Engineer: The target is an intracellular proteinase inhibitor BsuPI domain-containing protein from Paenibacillaceae, possibly a single domain of it: MNLDYEAKVVFIPETGKRGERVTMKVDYENVDPSESDRSVLRISEYGIYDVMKKEGDRSFSWSYSIPWEAPLRTYEIEVYVLDAQGNKGPIQSVRYQVSG

The starting antibody Fv, numbered sequentially along each chain, is: VH: EVQLVESGAEVKKPGSSVKVSCKASGGSFRASPFSWVRQAPGQGLEWMGRIFLLFDSLRYAQKFQGRVTITADESTSTAYMELSSLRSEDTAVYYCARLDNSSTDPDQYYWGQGTTVTVSS VL: QSALTQPASVSGSLGQSVTISCTGTSSEVGDLKGVSWYQQHPGKAPNLMIYDSNRASGVSNRFSGSKSGNTASLTISGLQAEDEADYYCSSDGESPLYVFGGGTKLTVL

Co-folded model of the target and the binder:
Amino acid sequence: MNLDYEAKVVFIPETGKRGERVTMKVDYENVDPSESDRSVLRISEYGIYDVMKKEGDRSFSWSYSIPWEAPLRTYEIEVYVLDAQGNKGPIQSVRYQVSG
Amino acid sequence: EVQLVESGAEVKKPGSSVKVSCKASGGSFRASPFSWVRQAPGQGLEWMGRIFLLFDSLRYAQKFQGRVTITADESTSTAYMELSSLRSEDTAVYYCARLDNSSTDPDQYYWGQGTTVTVSS
Amino acid sequence: QSALTQPASVSGSLGQSVTISCTGTSSEVGDLKGVSWYQQHPGKAPNLMIYDSNRASGVSNRFSGSKSGNTASLTISGLQAEDEADYYCSSDGESPLYVFGGGTKLTVL
């Protein structure tokens, strides 16, 4: 697996409010399409692990309705690829703010 | 598929307690909030409380504070609601309701079939 | 008494539109947040139609929700006989209270 890949992450909307649905889109660069079989989203603080929806060879999405119980803070969200054999690529971290 | 199966109907005497269970399948149990809602015959919906294990959140409606206890057992994927000091006006159908917040079908709220509790002397 | 006020009933003719309102009645509710709308046919569990401004999965685009400040609205266009039901709003408000409105019986004429 190429260890130099990058995740380009976009949130829609860019910041969230409780009760809203947020979509995260991830495009991986510098990874062979054969090595980007799946993408995993992880929020380790809360024990969240989720396999993202595949949109293309290197493109993935994930959507979540922000719970009313969610604390108003910035969350660290991790993403990484899995190849067809289940080998994990380098973790990429992004931040997402829940402000209202 | 997310499903909620509630415990069976109960007939109770005034002053006693009832504990209704709600077994969930599908989805992530700890990452889904569970609400308890009741409906007396011919009346509207009445929210009783909500538990959300992911955020260690437990909330009760003021009307039921002190009489209701909501718990959950993650190992069996079962939520519970216990109502004590029962009165005749507690006769109602008791629903559990769960928001399945998964990335594949995240806007689905699932309701149990309802548990009829009858309080009579 | 509910902290959210709905009209007890509304009616409309087949093919027309109706709007059901939901208004907060106390300062503890504040501006309405996390507003949801439920449809309930007799003898059935409630069914989610709208959460915040979004339609639940499988819900017809004839149903739409909106809110402004302390009032939320459910609009049903192109009324059909099957829309005859009880409708409930719910909201968390500014505090972590989850409350329901008193319900609105929709009659389709």

Analyst: All structures and effects on binding discussed here are computed predictions, not measurements.

Engineer: What does H:R50Y do, in the heavy chain's CDR-H2?

Analyst: It is predicted to diminish binding. Neither version has a reliably placed complex, so contacts cannot explain why. The starting antibody remains the working design.

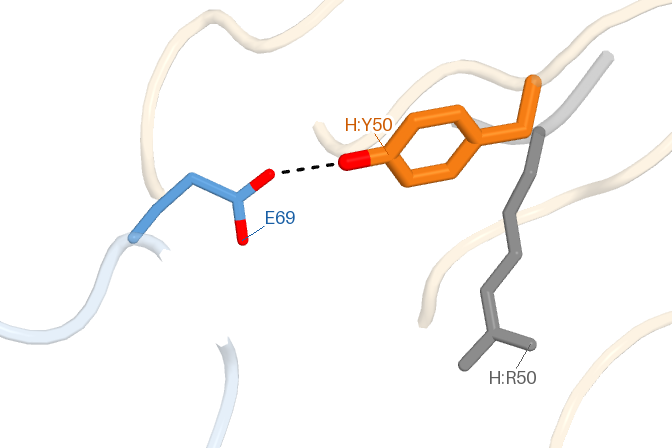
H:R50Y near target Glu69, with the old binder laid onto the new pose, the old side chain gray, the new one orange and target residues blue. The close-ups each come from a single predicted structure, whose polar contacts are dashed; a bond that most other predictions lack is treated as absent in the text.

Engineer: What about H:D105G in CDR-H3, with L:S95D and L:L97Q in the light chain's CDR-L3?

Analyst: Together they are expected to help, and this becomes the working design. The antibody now has a credible placement, yet none of the new residues touches the target consistently. The contacts leave the gain unexplained, and no single mutation can take the credit.

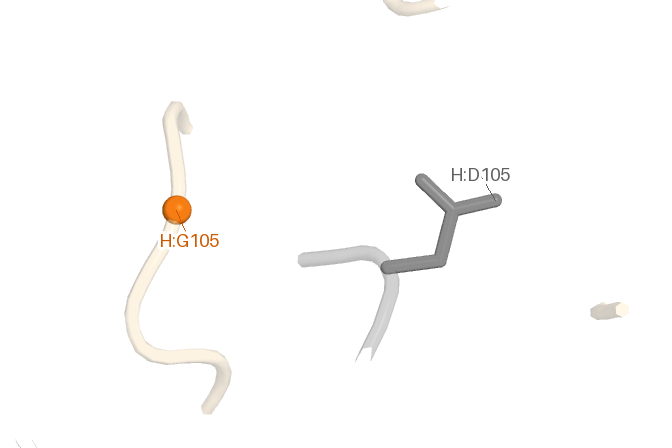
H:D105G, with the old binder laid onto the new pose and no target residue close enough to draw.

Engineer: How does L:G34R in CDR-L1 fare?

Analyst: The modelled interaction gets stronger, so it is carried forward. Glycine makes no consistent contact, whereas arginine reaches target Ser65 with a hydrogen bond. H:Asn101 also gains one to target Arg21. A long hydrogen-bond donor may bridge a gap that glycine leaves open.

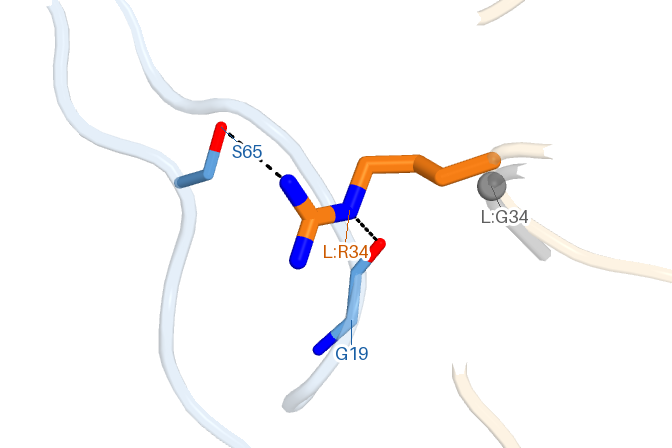
L:G34R with target Gly19 and Ser65, the old binder superimposed on the new pose.

Engineer: And H:R50Y on this background?

Analyst: It is predicted to destabilize the complex severely and is dropped. H:Arg50 forms a salt bridge with Glu69 in a target loop, and with tyrosine the binding arrangement becomes uncertain. Tyrosine can donate a hydrogen bond but has no positive charge, which is probably what this site needs.

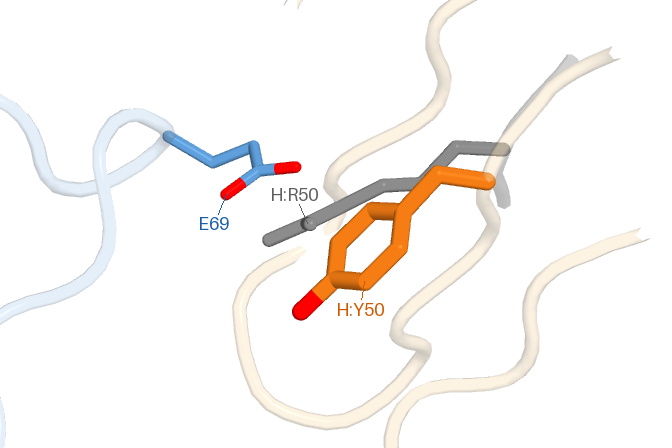
H:R50Y beside target Glu69, with the variant laid onto the earlier pose.

Engineer: What happens with H:F55S, also in CDR-H2?

Analyst: That is expected to hurt badly, so phenylalanine stays. Its ring rests against target Tyr46 and the loop residues Pro67, Glu69, Ala70 and Pro71. With serine, no dependable pose emerges. A small polar side chain presumably cannot cover this broad, largely nonpolar patch.

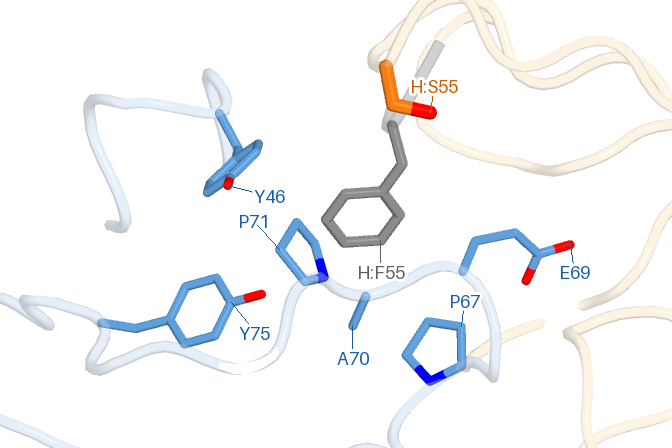
H:F55S laid onto the earlier pose, with target Tyr46, Pro67, Glu69, Ala70, Pro71 and Tyr75.

Engineer: How about H:N101Y in CDR-H3?

Analyst: It is predicted to boost binding and joins the working design. Asparagine lies against target Tyr64 and Ser65, hydrogen bonding to Arg21 and the Ser65 backbone. Tyrosine gives up those bonds but extends the packing to Pro67. Elsewhere, L:Asp92 gains a hydrogen bond to target Trp68, while H:Thr104 leaves target Lys53. The ring's wider surface may outweigh the lost polar contacts.

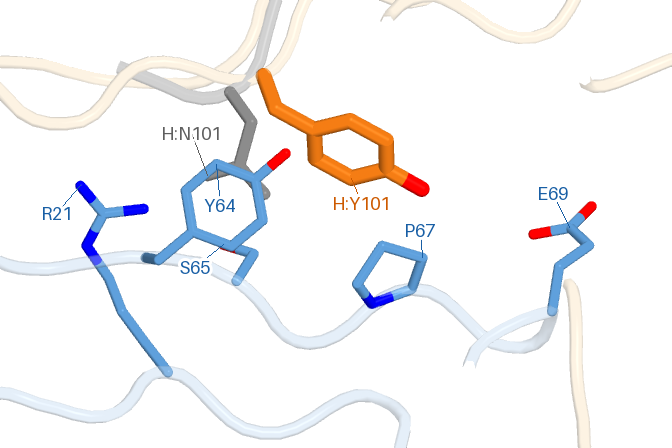
H:N101Y among target Arg21, Tyr64, Ser65, Pro67 and Glu69.

Engineer: What does H:L54W do in CDR-H2?

Analyst: The modelled interaction gets much weaker, and leucine is retained. Leucine sits against Tyr46 in a target helix. Tryptophan instead hydrogen bonds to that residue's backbone and touches target Ile48. Those contacts do not explain the drop, though the bulky ring may be hard to accommodate.

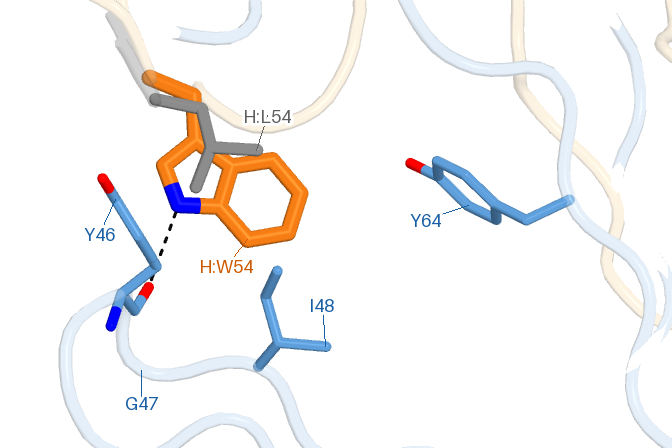
H:L54W with target Tyr46, Gly47, Ile48 and Tyr64.

Engineer: And H:D107Q in CDR-H3?

Analyst: It is predicted to diminish binding sharply, so aspartate stays. H:Asp107 makes a salt bridge with target Arg21 and a hydrogen bond to target Ser65. Neutral glutamine preserves only the hydrogen bond, which suggests that the charge pairing matters.

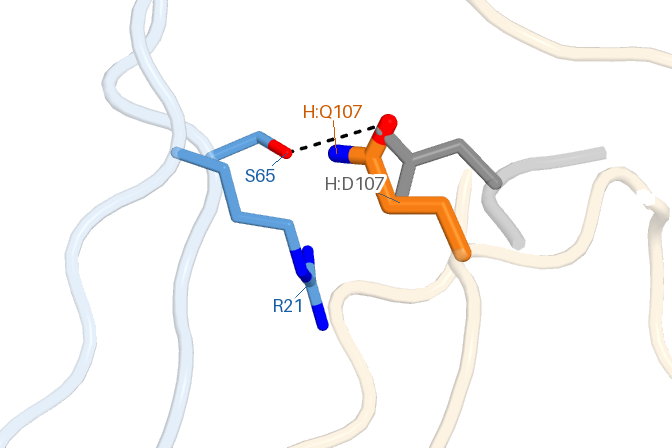
H:D107Q beside target Arg21 and Ser65.

Engineer: What comes of pairing H:F52V in CDR-H2 with L:G93A in CDR-L3?

Analyst: Predicted binding is about the same, and the working design stands. H:Phe52 rests on target Pro67 and Glu69, while valine meets target Tyr46 in a different pose. L:Gly93 grazes target Trp68, and alanine has no lasting contact. With both mutations and the pose changing together, neither can be called neutral by itself.

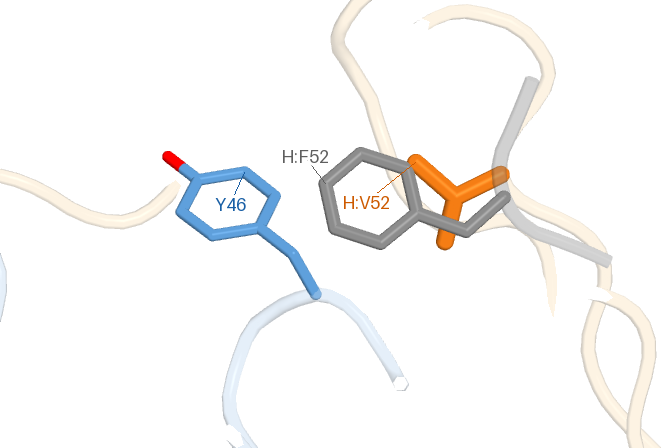
H:F52V near target Tyr46, with the old binder laid onto the new pose.

Engineer: What if L:Q97L restores the starting leucine in CDR-L3?

Analyst: This is predicted to stabilize the complex, and it is kept. Glutamine has no steady partner, but leucine settles against target Trp68, a plausible match of nonpolar side chain and aromatic ring. H:Ser103 gains a backbone-to-backbone hydrogen bond with target Ser63, and H:Thr104 returns to target Lys53. L:Arg34 loses a hydrogen bond to the backbone of target Ile66. The benefit may therefore be spread across the interface.

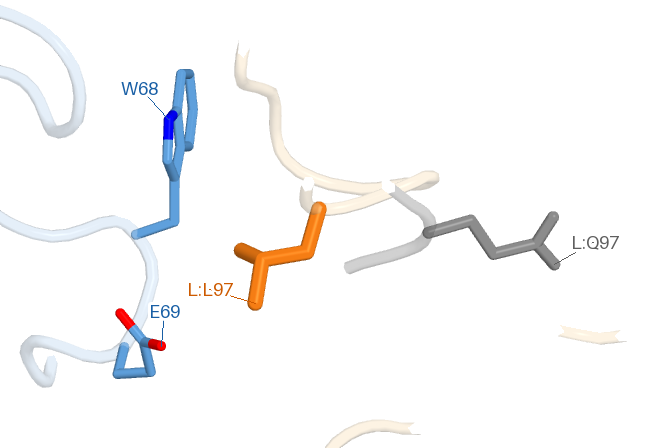
L:Q97L with target Trp68 and Glu69.

Engineer: How does the design with L:R34T in CDR-L1 and L:D92M in CDR-L3 compare?

Analyst: Its modelled interaction is far weaker, so neither mutation is adopted. L:Arg34 lies against target Gly19, whereas threonine only brushes target Arg21. Methionine replaces the hydrogen bond from L:Asp92 to target Trp68 with packing against Gly19 and Trp68. L:Leu32 picks up contacts, but CDR-H3 loses links to target Ser63, Lys53 and Arg21. Either mutation could be responsible.

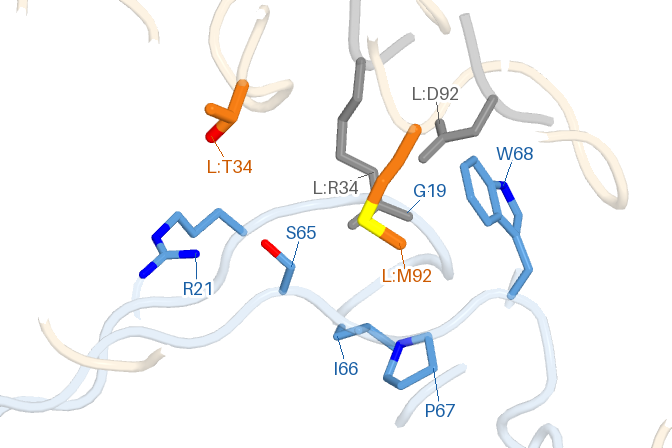
L:R34T and L:D92M with target Gly19, Arg21, Ser65, Ile66, Pro67 and Trp68.

Engineer: What about H:F52T?

Analyst: It is expected to hurt, and phenylalanine remains. Threonine trades the ring's contacts with target Pro67 and Glu69 for a hydrogen bond to the Tyr46 backbone. The pose shifts, and the same CDR-H3 links are lost. Both designs with a smaller residue here move, so the ring may help position the antibody, although the valine pair shows that movement need not be costly.

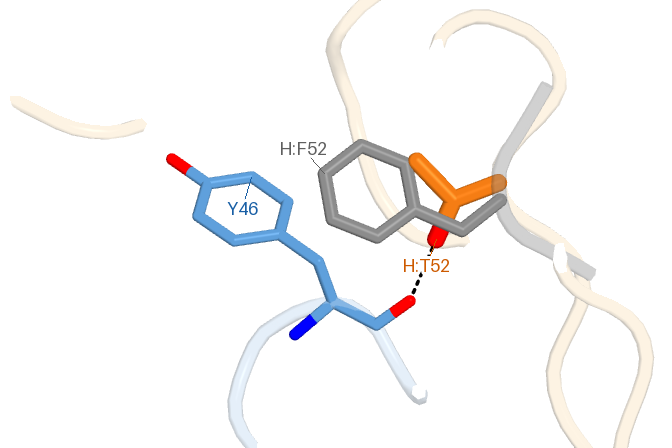
H:F52T near target Tyr46, with the old binder superimposed on the new pose.

Engineer: And H:L54M?

Analyst: The modelled interaction is essentially unchanged, so leucine stays. Methionine keeps the contact with target Tyr46 and adds Ile48, while H:Ser103 loses its hydrogen bond to target Asp50 and H:Thr104 leaves target Lys53. This position seems to accept a flexible nonpolar chain more readily than tryptophan's rigid bulk.

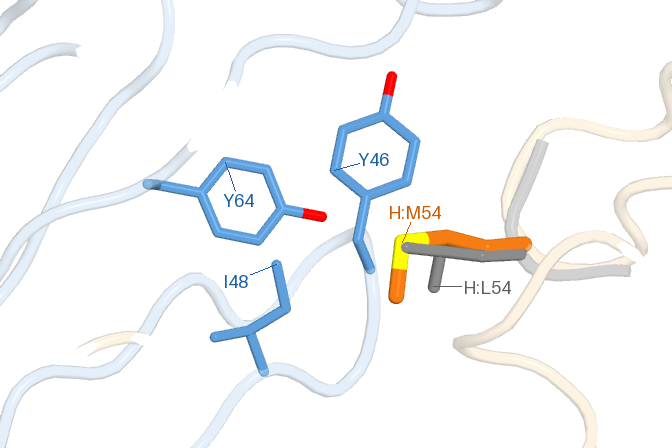
H:L54M with target Tyr46, Ile48 and Tyr64.

Engineer: What do H:S103Y and H:D107E do together in CDR-H3?

Analyst: They are predicted to destabilize the complex greatly and are set aside. H:Ser103 hydrogen bonds to target Asp50, touches Trp62 and pairs with the Ser63 backbone. Tyrosine instead bonds to the backbone of target Val51 and lies against Val51, Met52 and Trp62. H:Glu107 keeps the negative charge but merely skims target Arg21 and Ser65, without aspartate's bonds. Among other changes, L:Glu94 loses its salt bridge to target Arg18 and L:Leu97 leaves target Trp68. Larger side chains may upset the loop's fit, but this design cannot separate their effects.

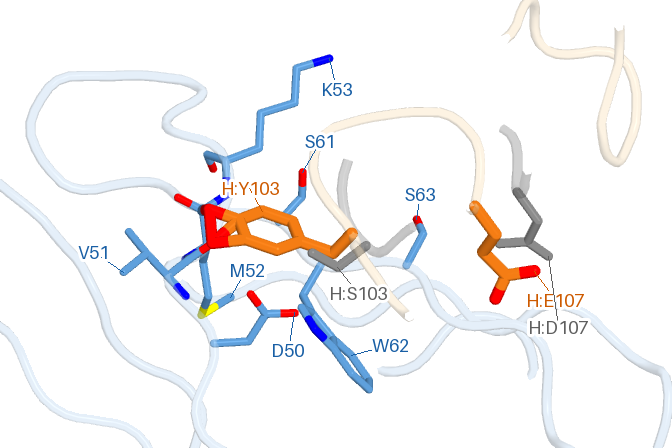
H:S103Y and H:D107E with target Asp50, Val51, Met52, Lys53, Ser61, Trp62 and Ser63.

Engineer: How does L:D92F fare?

Analyst: Predicted binding falls steeply, so aspartate is retained. Phenylalanine leans on target Trp68 in place of hydrogen bonding to it. The pose shifts, breaking the salt bridge to target Arg18 and the CDR-H3 contacts with target Ser63 and Lys53. Along with the methionine design, this suggests a preference for a small polar residue, even beside an aromatic ring.

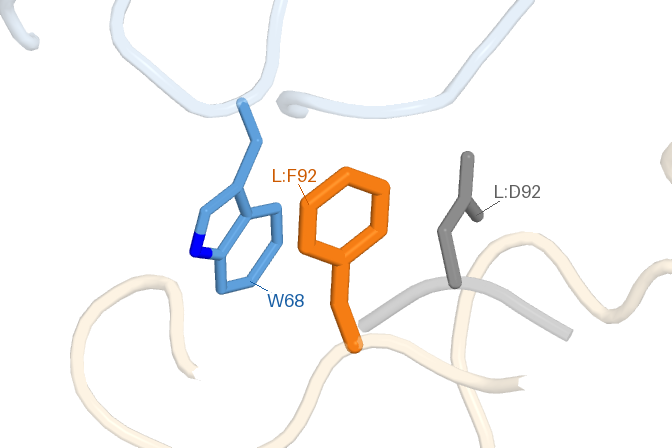
L:D92F beside target Trp68.

Engineer: What does H:S103Y do alone?

Analyst: It is expected to hurt a great deal and is not kept. Tyrosine touches target Asp50 and Trp62 but lacks serine's hydrogen bonds. L:Arg34 gains a bond to target Ser65, yet L:Glu94 and L:Leu97 again lose their links to target Arg18 and Trp68. Bulk here seems enough to disturb the light chain's grip, leaving the separate effect of H:D107E unknown.

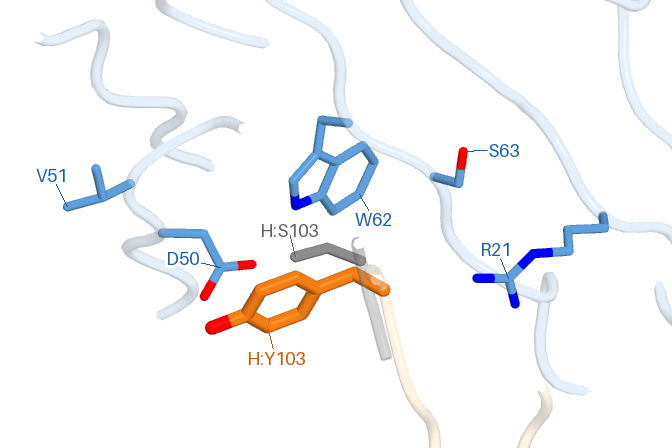
H:S103Y among target Arg21, Asp50, Val51, Trp62 and Ser63.

Engineer: What if H:G105D restores the starting aspartate?

Analyst: The modelled interaction gets weaker, so glycine stays. Its backbone hydrogen bonds to target Arg21, which aspartate hardly reaches despite the complementary charge. L:Lys33 gains contact with target Gly19, while H:Thr104 leaves target Lys53. Glycine may permit a loop shape that presents the backbone to Arg21.

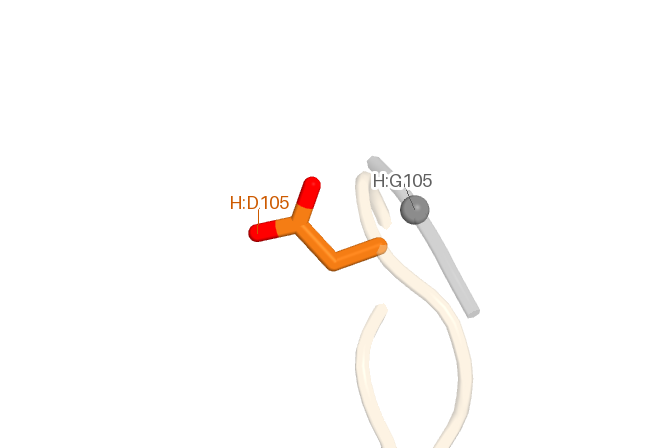
H:G105D, with no target residue near enough to draw.

Engineer: And L:R34K together with L:G93A?

Analyst: The pair is predicted to boost binding and enters the working design. Lysine keeps arginine's contact with target Gly19 and adds a hydrogen bond to its backbone. Alanine, like glycine, only grazes target Trp68. H:Arg30 gains a bond to the backbone of target Tyr46, and L:Leu32 meets target Lys17 and Gly19. In exchange, H:Ser103, H:Thr104 and L:Leu97 lose their respective contacts with target Ser63, Lys53 and Trp68. Lysine's new bond may contribute, but neither mutation is isolated.

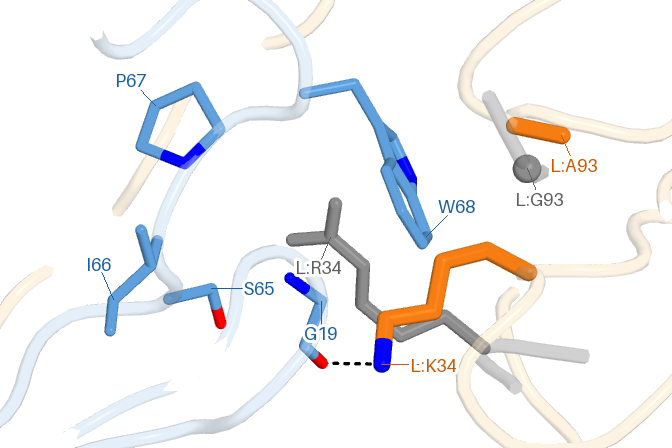
L:R34K and L:G93A with target Gly19, Ser65, Ile66, Pro67 and Trp68.

Engineer: Which design comes out best overall?

Analyst: That one, whose sequence is: VH: EVQLVESGAEVKKPGSSVKVSCKASGGSFRASPFSWVRQAPGQGLEWMGRIFLLFDSLRYAQKFQGRVTITADESTSTAYMELSSLRSEDTAVYYCARLDYSSTGPDQYYWGQGTTVTVSS VL: QSALTQPASVSGSLGQSVTISCTGTSSEVGDLKKVSWYQQHPGKAPNLMIYDSNRASGVSNRFSGSKSGNTASLTISGLQAEDEADYYCSSDAEDPLYVFGGGTKLTVL

It differs from the start by H:N101Y, H:D105G, L:G34K, L:G93A and L:S95D. Its predicted binding is far stronger, and its interface is modelled with confidence.

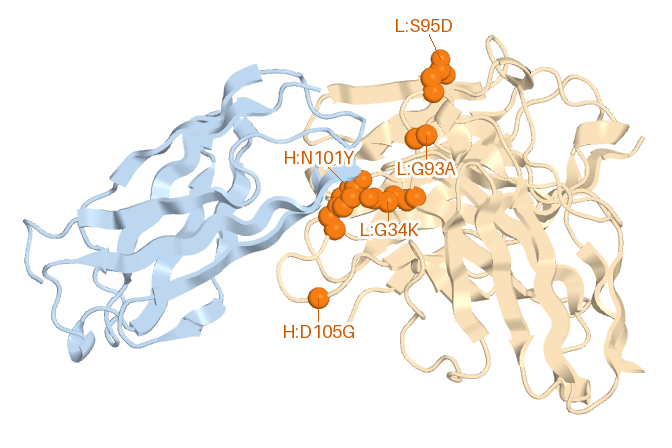
The whole final complex, with the target pale blue, the binder pale orange and side chains that differ from the start as orange spheres.

Engineer: What does this target want from a binder?

Analyst: The predictions favor aromatic cover around target Pro67, supplied by H:Phe52, H:Phe55 and H:Tyr101, with leucine or methionine at H:54 against target Tyr46. They also favor matched charges: H:Arg50 with target Glu69, H:Asp107 with target Arg21 and, on less direct evidence, L:Glu94 with target Arg18. Small residues suit H:103 and H:105, where serine and glycine hydrogen bond to the target's strands. In the light chain, a long basic residue suits L:34 near target Gly19, and aspartate suits L:92 beside target Trp68.

They disfavor removing the charge at H:50 or H:107, replacing H:Phe55 with a small polar residue, and putting large rings at H:54, H:103 or L:92. New local contacts at those last sites do not appear to repay the poorer overall fit.